# Designing a minibinder against a DinB-like domain-containing protein

The target is a DinB-like domain-containing protein from Propionibacteriaceae.

Target sequence: MAGFEGCAQCGFRPIRPLSAIPARLTDSIGRWRVVLERADVAVRPEPDVWSPLEYACHVLDVHRVFTTRVEQMRSEDTPTFAEWDGEVAAVEGDYNARDPRSVASDYETAAHRAAELFAALEEDAWQRPGLRADGMRFTIASLADYWLHEVQHHLADAER

Starting binder sequence: QSASDLYRRMRDAEDFMERARQRPLSDSEFRRFKILARRLISAASRRARSRGRAAPRIRRARAELLRAYRRVYRQHRRQNQQ

In silico complex, binder last:
């Protein structure tokens, strides 16, 4: 079972109570909007380090992919997730060429959908299992910990 | 799958991608190429996250493979726009 205790680099800790997750997702919208309004949003600080725009696109896709995973875990018995690689997605999506205003709008939509999904979960749904392609097992609760860490960690990367 | 086998596959894929820059892929070749490249990069990502002495080498090879993949992908996209 995949477990997550926290991240020393960004200070993330699993969100408890789980009912606080929707608010954390919607609170992220304004912070990402501020990032996406920066004039240098598409400037990479180093050739191998993503720009703030690329981080925003990545987290937007995290919302979309992980929403699908949670929906699968609600409706299927122990589904195996489709493989997804964030670096491949960045290549195929041409992240640094995206319109920051469109990304901010899309981010807001995806974050609200995610918040609604979590708010609608019944208490017993949080323990429903799913598998990553390598066999790593998650529950909806442990997947949410990974998901929210992605949001917070990369917001910290993008804000500085 | 051993780290050595993965590393060899990544190097072979890089060599293929270099040849593809000189002879662009057809649409059907590109579709198959994407499937294989995605699978290989994903396996490399998983290996790079595991504990082990090979992780730094795998991480470096993955970065190079991603750069090569980007060049082929962009070339094919330009080809299809014109």

Every structure and outcome here reflects a computed view of the interface, and none is a laboratory measurement.

## The binder's loop and third helix

Trial 1 puts proline in place of the binder's Arg53, a substitution predicted to be neutral for binding. Neither side chain makes lasting contact with the target from this loop. Elsewhere, the binder's Arg62 picks up a salt bridge to the target's Glu87, without evident benefit. Arg53 stays.

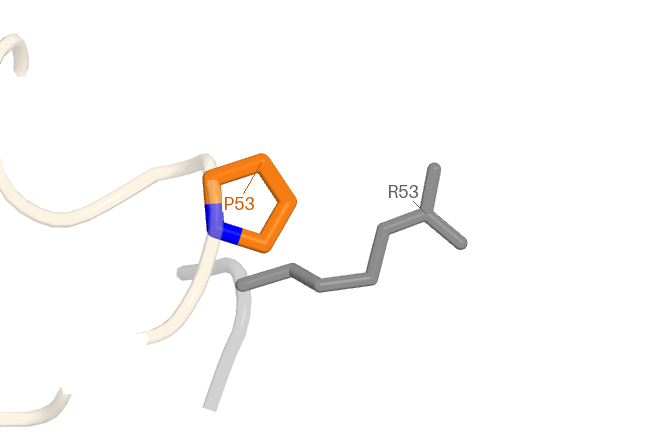
Proline in place of Arg53, with no target residue near enough to draw; close-ups show the old side chain gray, the new one orange and target residues blue. The close-ups each come from a single predicted structure, whose polar contacts are dashed; only those that persist from model to model count as bonds in the text.

Trial 2 puts glutamate in place of Arg62, in the binder's third helix. The predicted effect on binding is strongly negative. Arginine forms a salt bridge with the target's Asp85 and rests against its Glu87, whereas the variant cannot be placed on the target with confidence. A carboxylate facing these acids is presumably repelled, and the substitution is dropped.

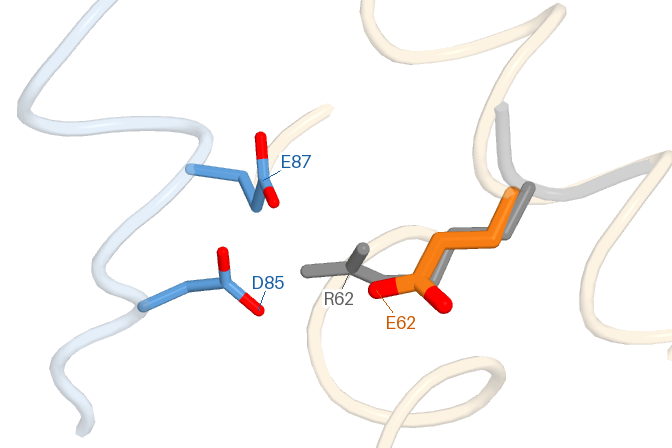
Glutamate in place of Arg62, overlaid on the earlier design's pose beside the target's Asp85 and Glu87.

Trial 3 tries lysine in place of Arg62. Against the best design so far, the computed outcome is positive for binding. Lysine keeps the salt bridge to the target's Asp85 and also pairs with Glu87. Since arginine reaches Glu87 in trial 1 to little effect, that pairing may not be the whole story; perhaps the compact amine fits better between the acids. Lys62 is carried forward.

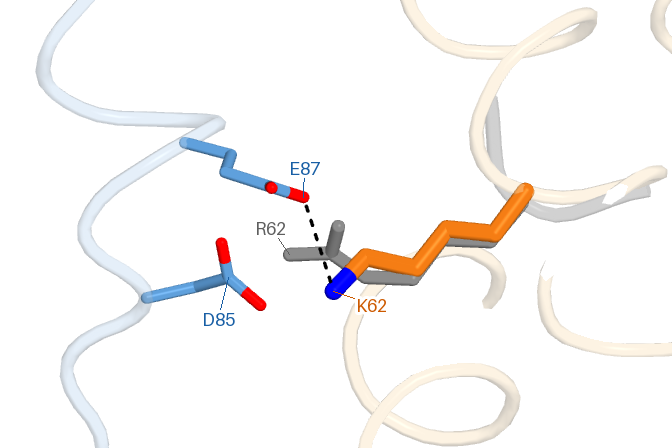
Lysine in place of Arg62, with the target's Asp85 and Glu87.

## The binder's first helix

Trial 4 puts glycine in place of the binder's Glu14, and my reading of the prediction is that binding is about unchanged. Neither residue engages the target steadily. The binder's Tyr69 gains some packing against the target's Glu92, but with no overall advantage, so Glu14 stays.

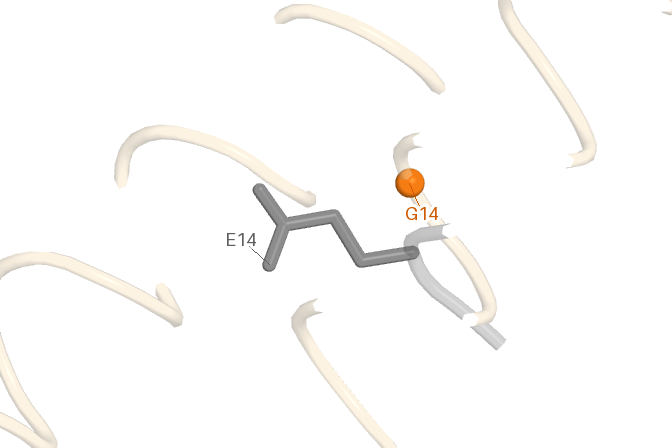
Glycine in place of Glu14, with no target residue close enough to show.

In trial 5, with aspartate in place of the binder's Arg19, binding would probably be severely compromised. Arg19 has no persistent target contact, yet the variant has no reliable bound arrangement, so the contacts do not explain the result. Aspartate may unsettle the helix, or the charge reversal may matter near an acidic surface. Arg19 is retained.

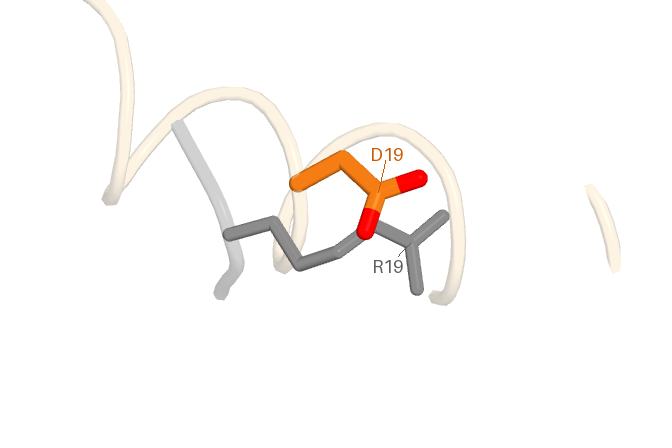
Aspartate in place of Arg19, with no target residue within drawing range.

## Around the target's Val91 and Asp85

Trial 6 combines alanine in place of Arg70 with histidine in place of Arg74, both in the binder's third helix. The pair is predicted to be favorable for binding. Arg70 lies against the target's Val91 but also near its positively charged Arg44; alanine keeps the packing without the like-charge encounter. Position 74 trades a salt bridge with the target's Asp94 for packing against it and a hydrogen bond to the Val91 backbone. Relief of repulsion is a plausible explanation, but neither substitution can be credited alone. Both are carried forward.

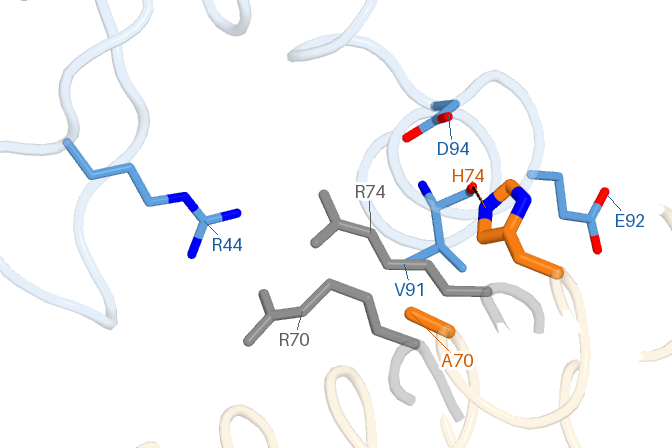
Alanine in place of Arg70 and histidine in place of Arg74, with the target's Arg44, Val91, Glu92 and Asp94.

Trial 7 puts alanine in place of Ser42, in the binder's second helix, and the computed effect on binding is neutral. Serine hydrogen-bonds to the target's Asp85, while alanine only grazes Asp85 and Glu83. That hydrogen bond appears dispensable, although with nothing gained Ser42 stays.

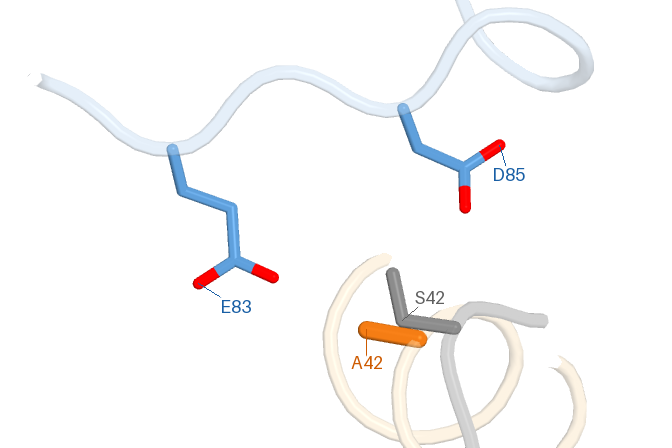
Alanine in place of Ser42, with the target's Glu83 and Asp85.

Trial 8 puts leucine in place of Tyr69, in the binder's third helix. The computed outcome for binding is sharply negative relative to the best design so far. Leucine still touches the target's Val91 but cannot make tyrosine's hydrogen bond to Glu92, and the binder's His74 loses hold of the target's Val91 and Asp94. New contacts from the binder's Ser42, Arg49 and Leu66 do not compensate. I infer that the ring and its hydroxyl help seat this helix. Tyr69 is kept.

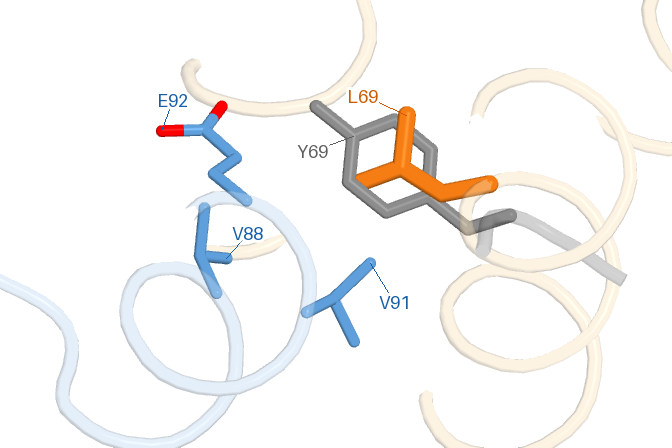
Leucine in place of Tyr69, with the target's Val88, Val91 and Glu92.

## The second helix and the target's Val88

Trial 9 puts phenylalanine in place of the binder's Ile41, and I read the prediction as stronger binding. Both residues pack against the target's Val88, but the broad ring may cover it more fully. Nearby, the binder's Ser42 gains a hydrogen bond to the target's Glu83, while its Arg49 and Lys62 form salt bridges to the target's Asp134 and Asp85, respectively. Some of the benefit may therefore be indirect. Phe41 is carried forward.

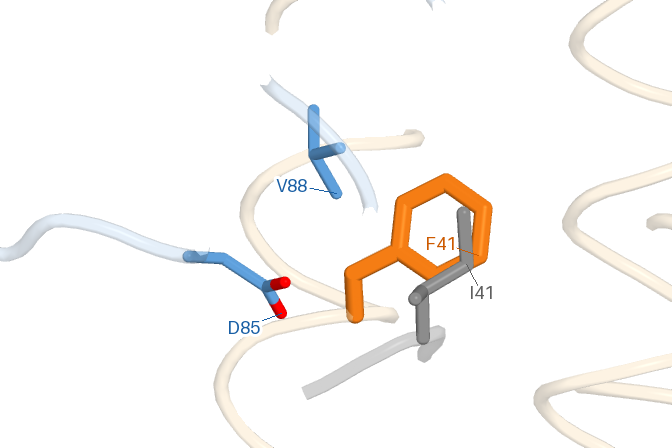
Phenylalanine in place of Ile41, with the target's Asp85 and Val88.

In trial 10, with lysine in place of the binder's Ser45, binding would probably be little affected. Serine's hydrogen bond to the target's Asp85 gives way to packing against it and a hydrogen bond to the backbone of the target's Trp84. No salt bridge forms despite the neighboring acid, and the exchange looks roughly even. Lysine is not adopted.

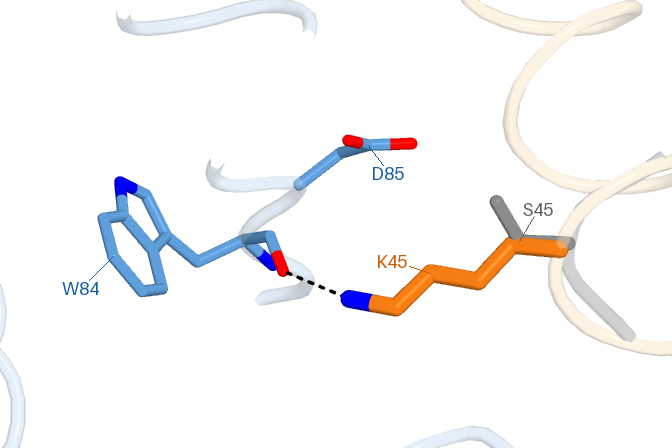
Lysine in place of Ser45, with the target's Trp84 and Asp85.

Trial 11 pairs leucine in place of Phe41 with glutamate in place of Arg49, a combination predicted to be unfavorable for binding. Leucine still meets the target's Val88, with a smaller side chain. Glutamate makes no stable contact, shedding both arginine's awkward proximity to the target's Arg132 and its salt bridge to Asp134, an acid now engaged by the binder's Arg46. Either substitution could be responsible, and neither is kept.

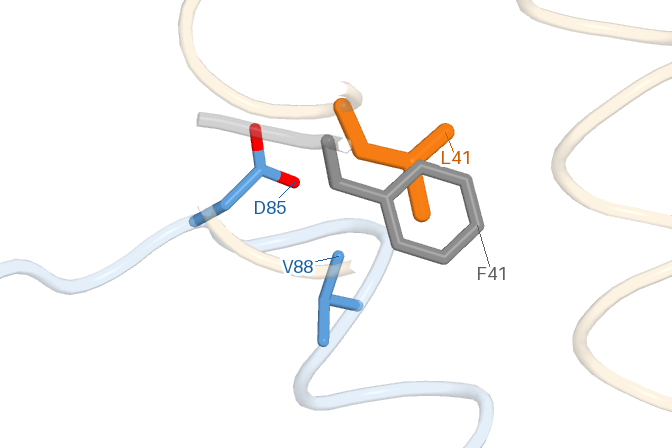
Leucine in place of Phe41, with the target's Asp85 and Val88.

Trial 12 combines tryptophan in place of Phe41 with valine in place of Tyr69. The predicted effect on binding is strongly negative. Phe41 packs against the target's Val88, and Tyr69 engages its Val91 and Glu92, but the variant has no trustworthy placement. Losing tyrosine could be enough, as trial 8 suggests, so tryptophan cannot be judged separately. Both are discarded.

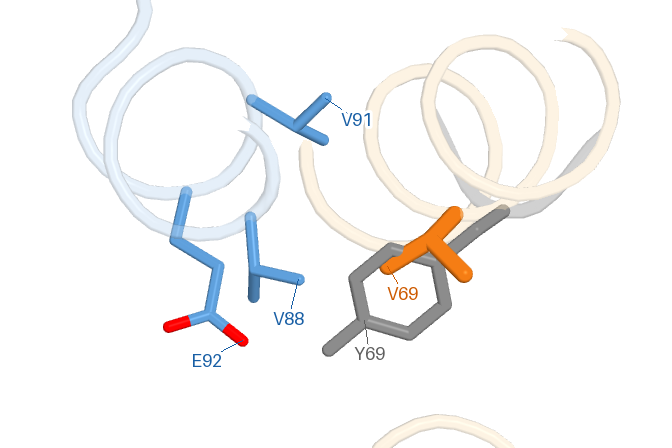
Valine in place of Tyr69, superimposed on the earlier design's pose with the target's Val88, Val91 and Glu92.

Trial 13 puts leucine in place of the binder's Ser45. Compared with the best design so far, the computed outcome is positive for binding. Leucine gives up the hydrogen bond to the target's Asp85 and packs against both Asp85 and Glu83. Meanwhile, the binder's Arg49 loses its salt bridge to the target's Asp134 and settles against Arg132. Even acidic residues offer nonpolar carbon atoms, and branched leucine may cover these better than small serine or flexible lysine. Leu45 is carried forward.

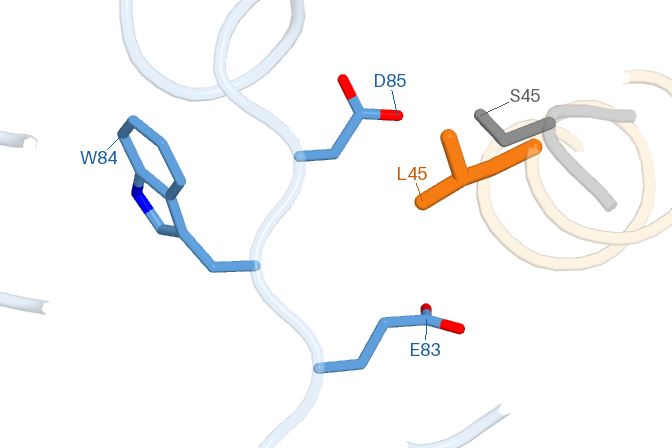
Leucine in place of Ser45, with the target's Glu83, Trp84 and Asp85.

## Beside the target's Asp94

Trial 14 puts phenylalanine in place of the binder's His74, and my expectation from the model is that binding stays about the same. The new ring lies against the target's Val91 and Asp94 but loses the hydrogen bond to the Val91 backbone, which seems inessential. His74 stays.

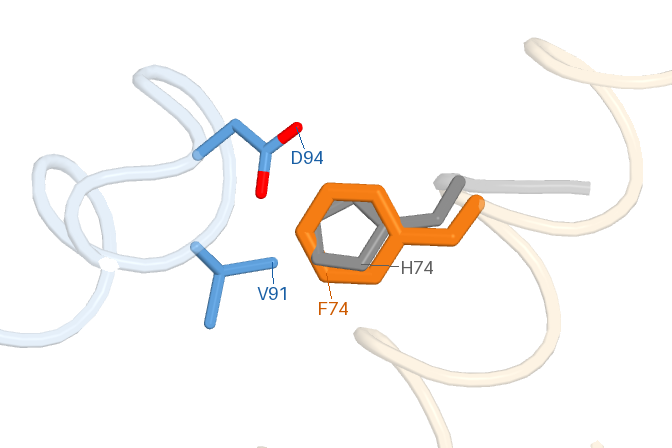
Phenylalanine in place of His74, with the target's Val91 and Asp94.

In trial 15, with lysine in place of His74, binding would probably be much the same. Lysine retains none of histidine's contacts, but the binder's Tyr73 now packs against the target's Val91, and its Arg77 pairs with the target's Asp94. These neighbors may make up the difference. His74 is again retained.

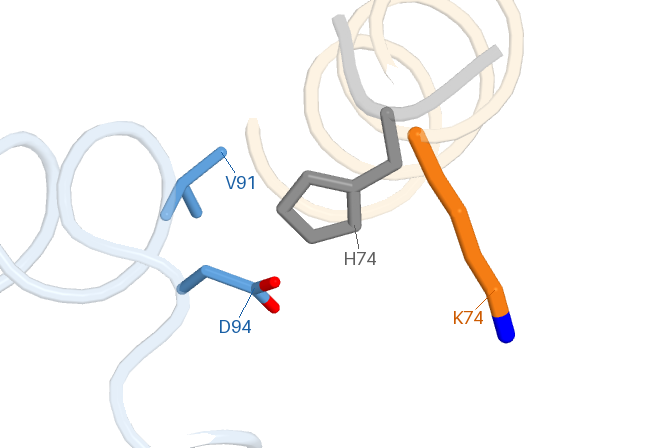
Lysine in place of His74, with the target's Val91 and Asp94.

## What the target wants from a binder

The best design overall comes from trial 13 and carries Phe41, Leu45, Lys62, Ala70 and His74. Its interface is modelled with confidence, and it is predicted to bind far better than the starting design.

Final binder sequence: QSASDLYRRMRDAEDFMERARQRPLSDSEFRRFKILARRLFSAALRRARSRGRAAPRIRRAKAELLRAYARVYHQHRRQNQQ

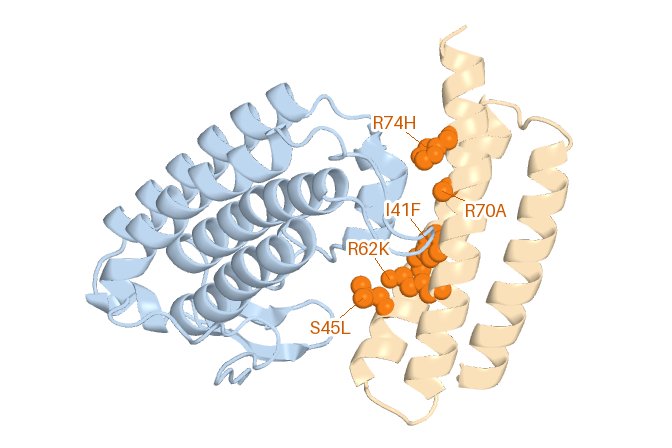
The whole final complex, with the target pale blue, the binder pale orange and side chains that differ from the start as orange spheres.

The predictions favor a binder whose second and third helices cover the target's Val88 and Val91 while meeting the surrounding acids with positive charge. They prefer phenylalanine at binder position 41 against Val88, leucine at 45 over Glu83 and Asp85, and tyrosine at 69 against Val91 and Glu92. Position 62 does best with lysine between Asp85 and Glu87. The binder's Arg38, Arg46 and Arg67 pair with the target's Glu92, Glu83 and Asp48, respectively, though no trial tests them.

Alanine at binder position 70 is favored together with histidine at 74, plausibly because it keeps positive charge away from the target's Arg44. Position 74 also tolerates phenylalanine or lysine, and positions 14, 42 and 53 accept the substitutions tried. Above all, the predictions argue against glutamate at 62, an aliphatic replacement for Tyr69, and aspartate at 19, even though Arg19 makes no steady contact with the target.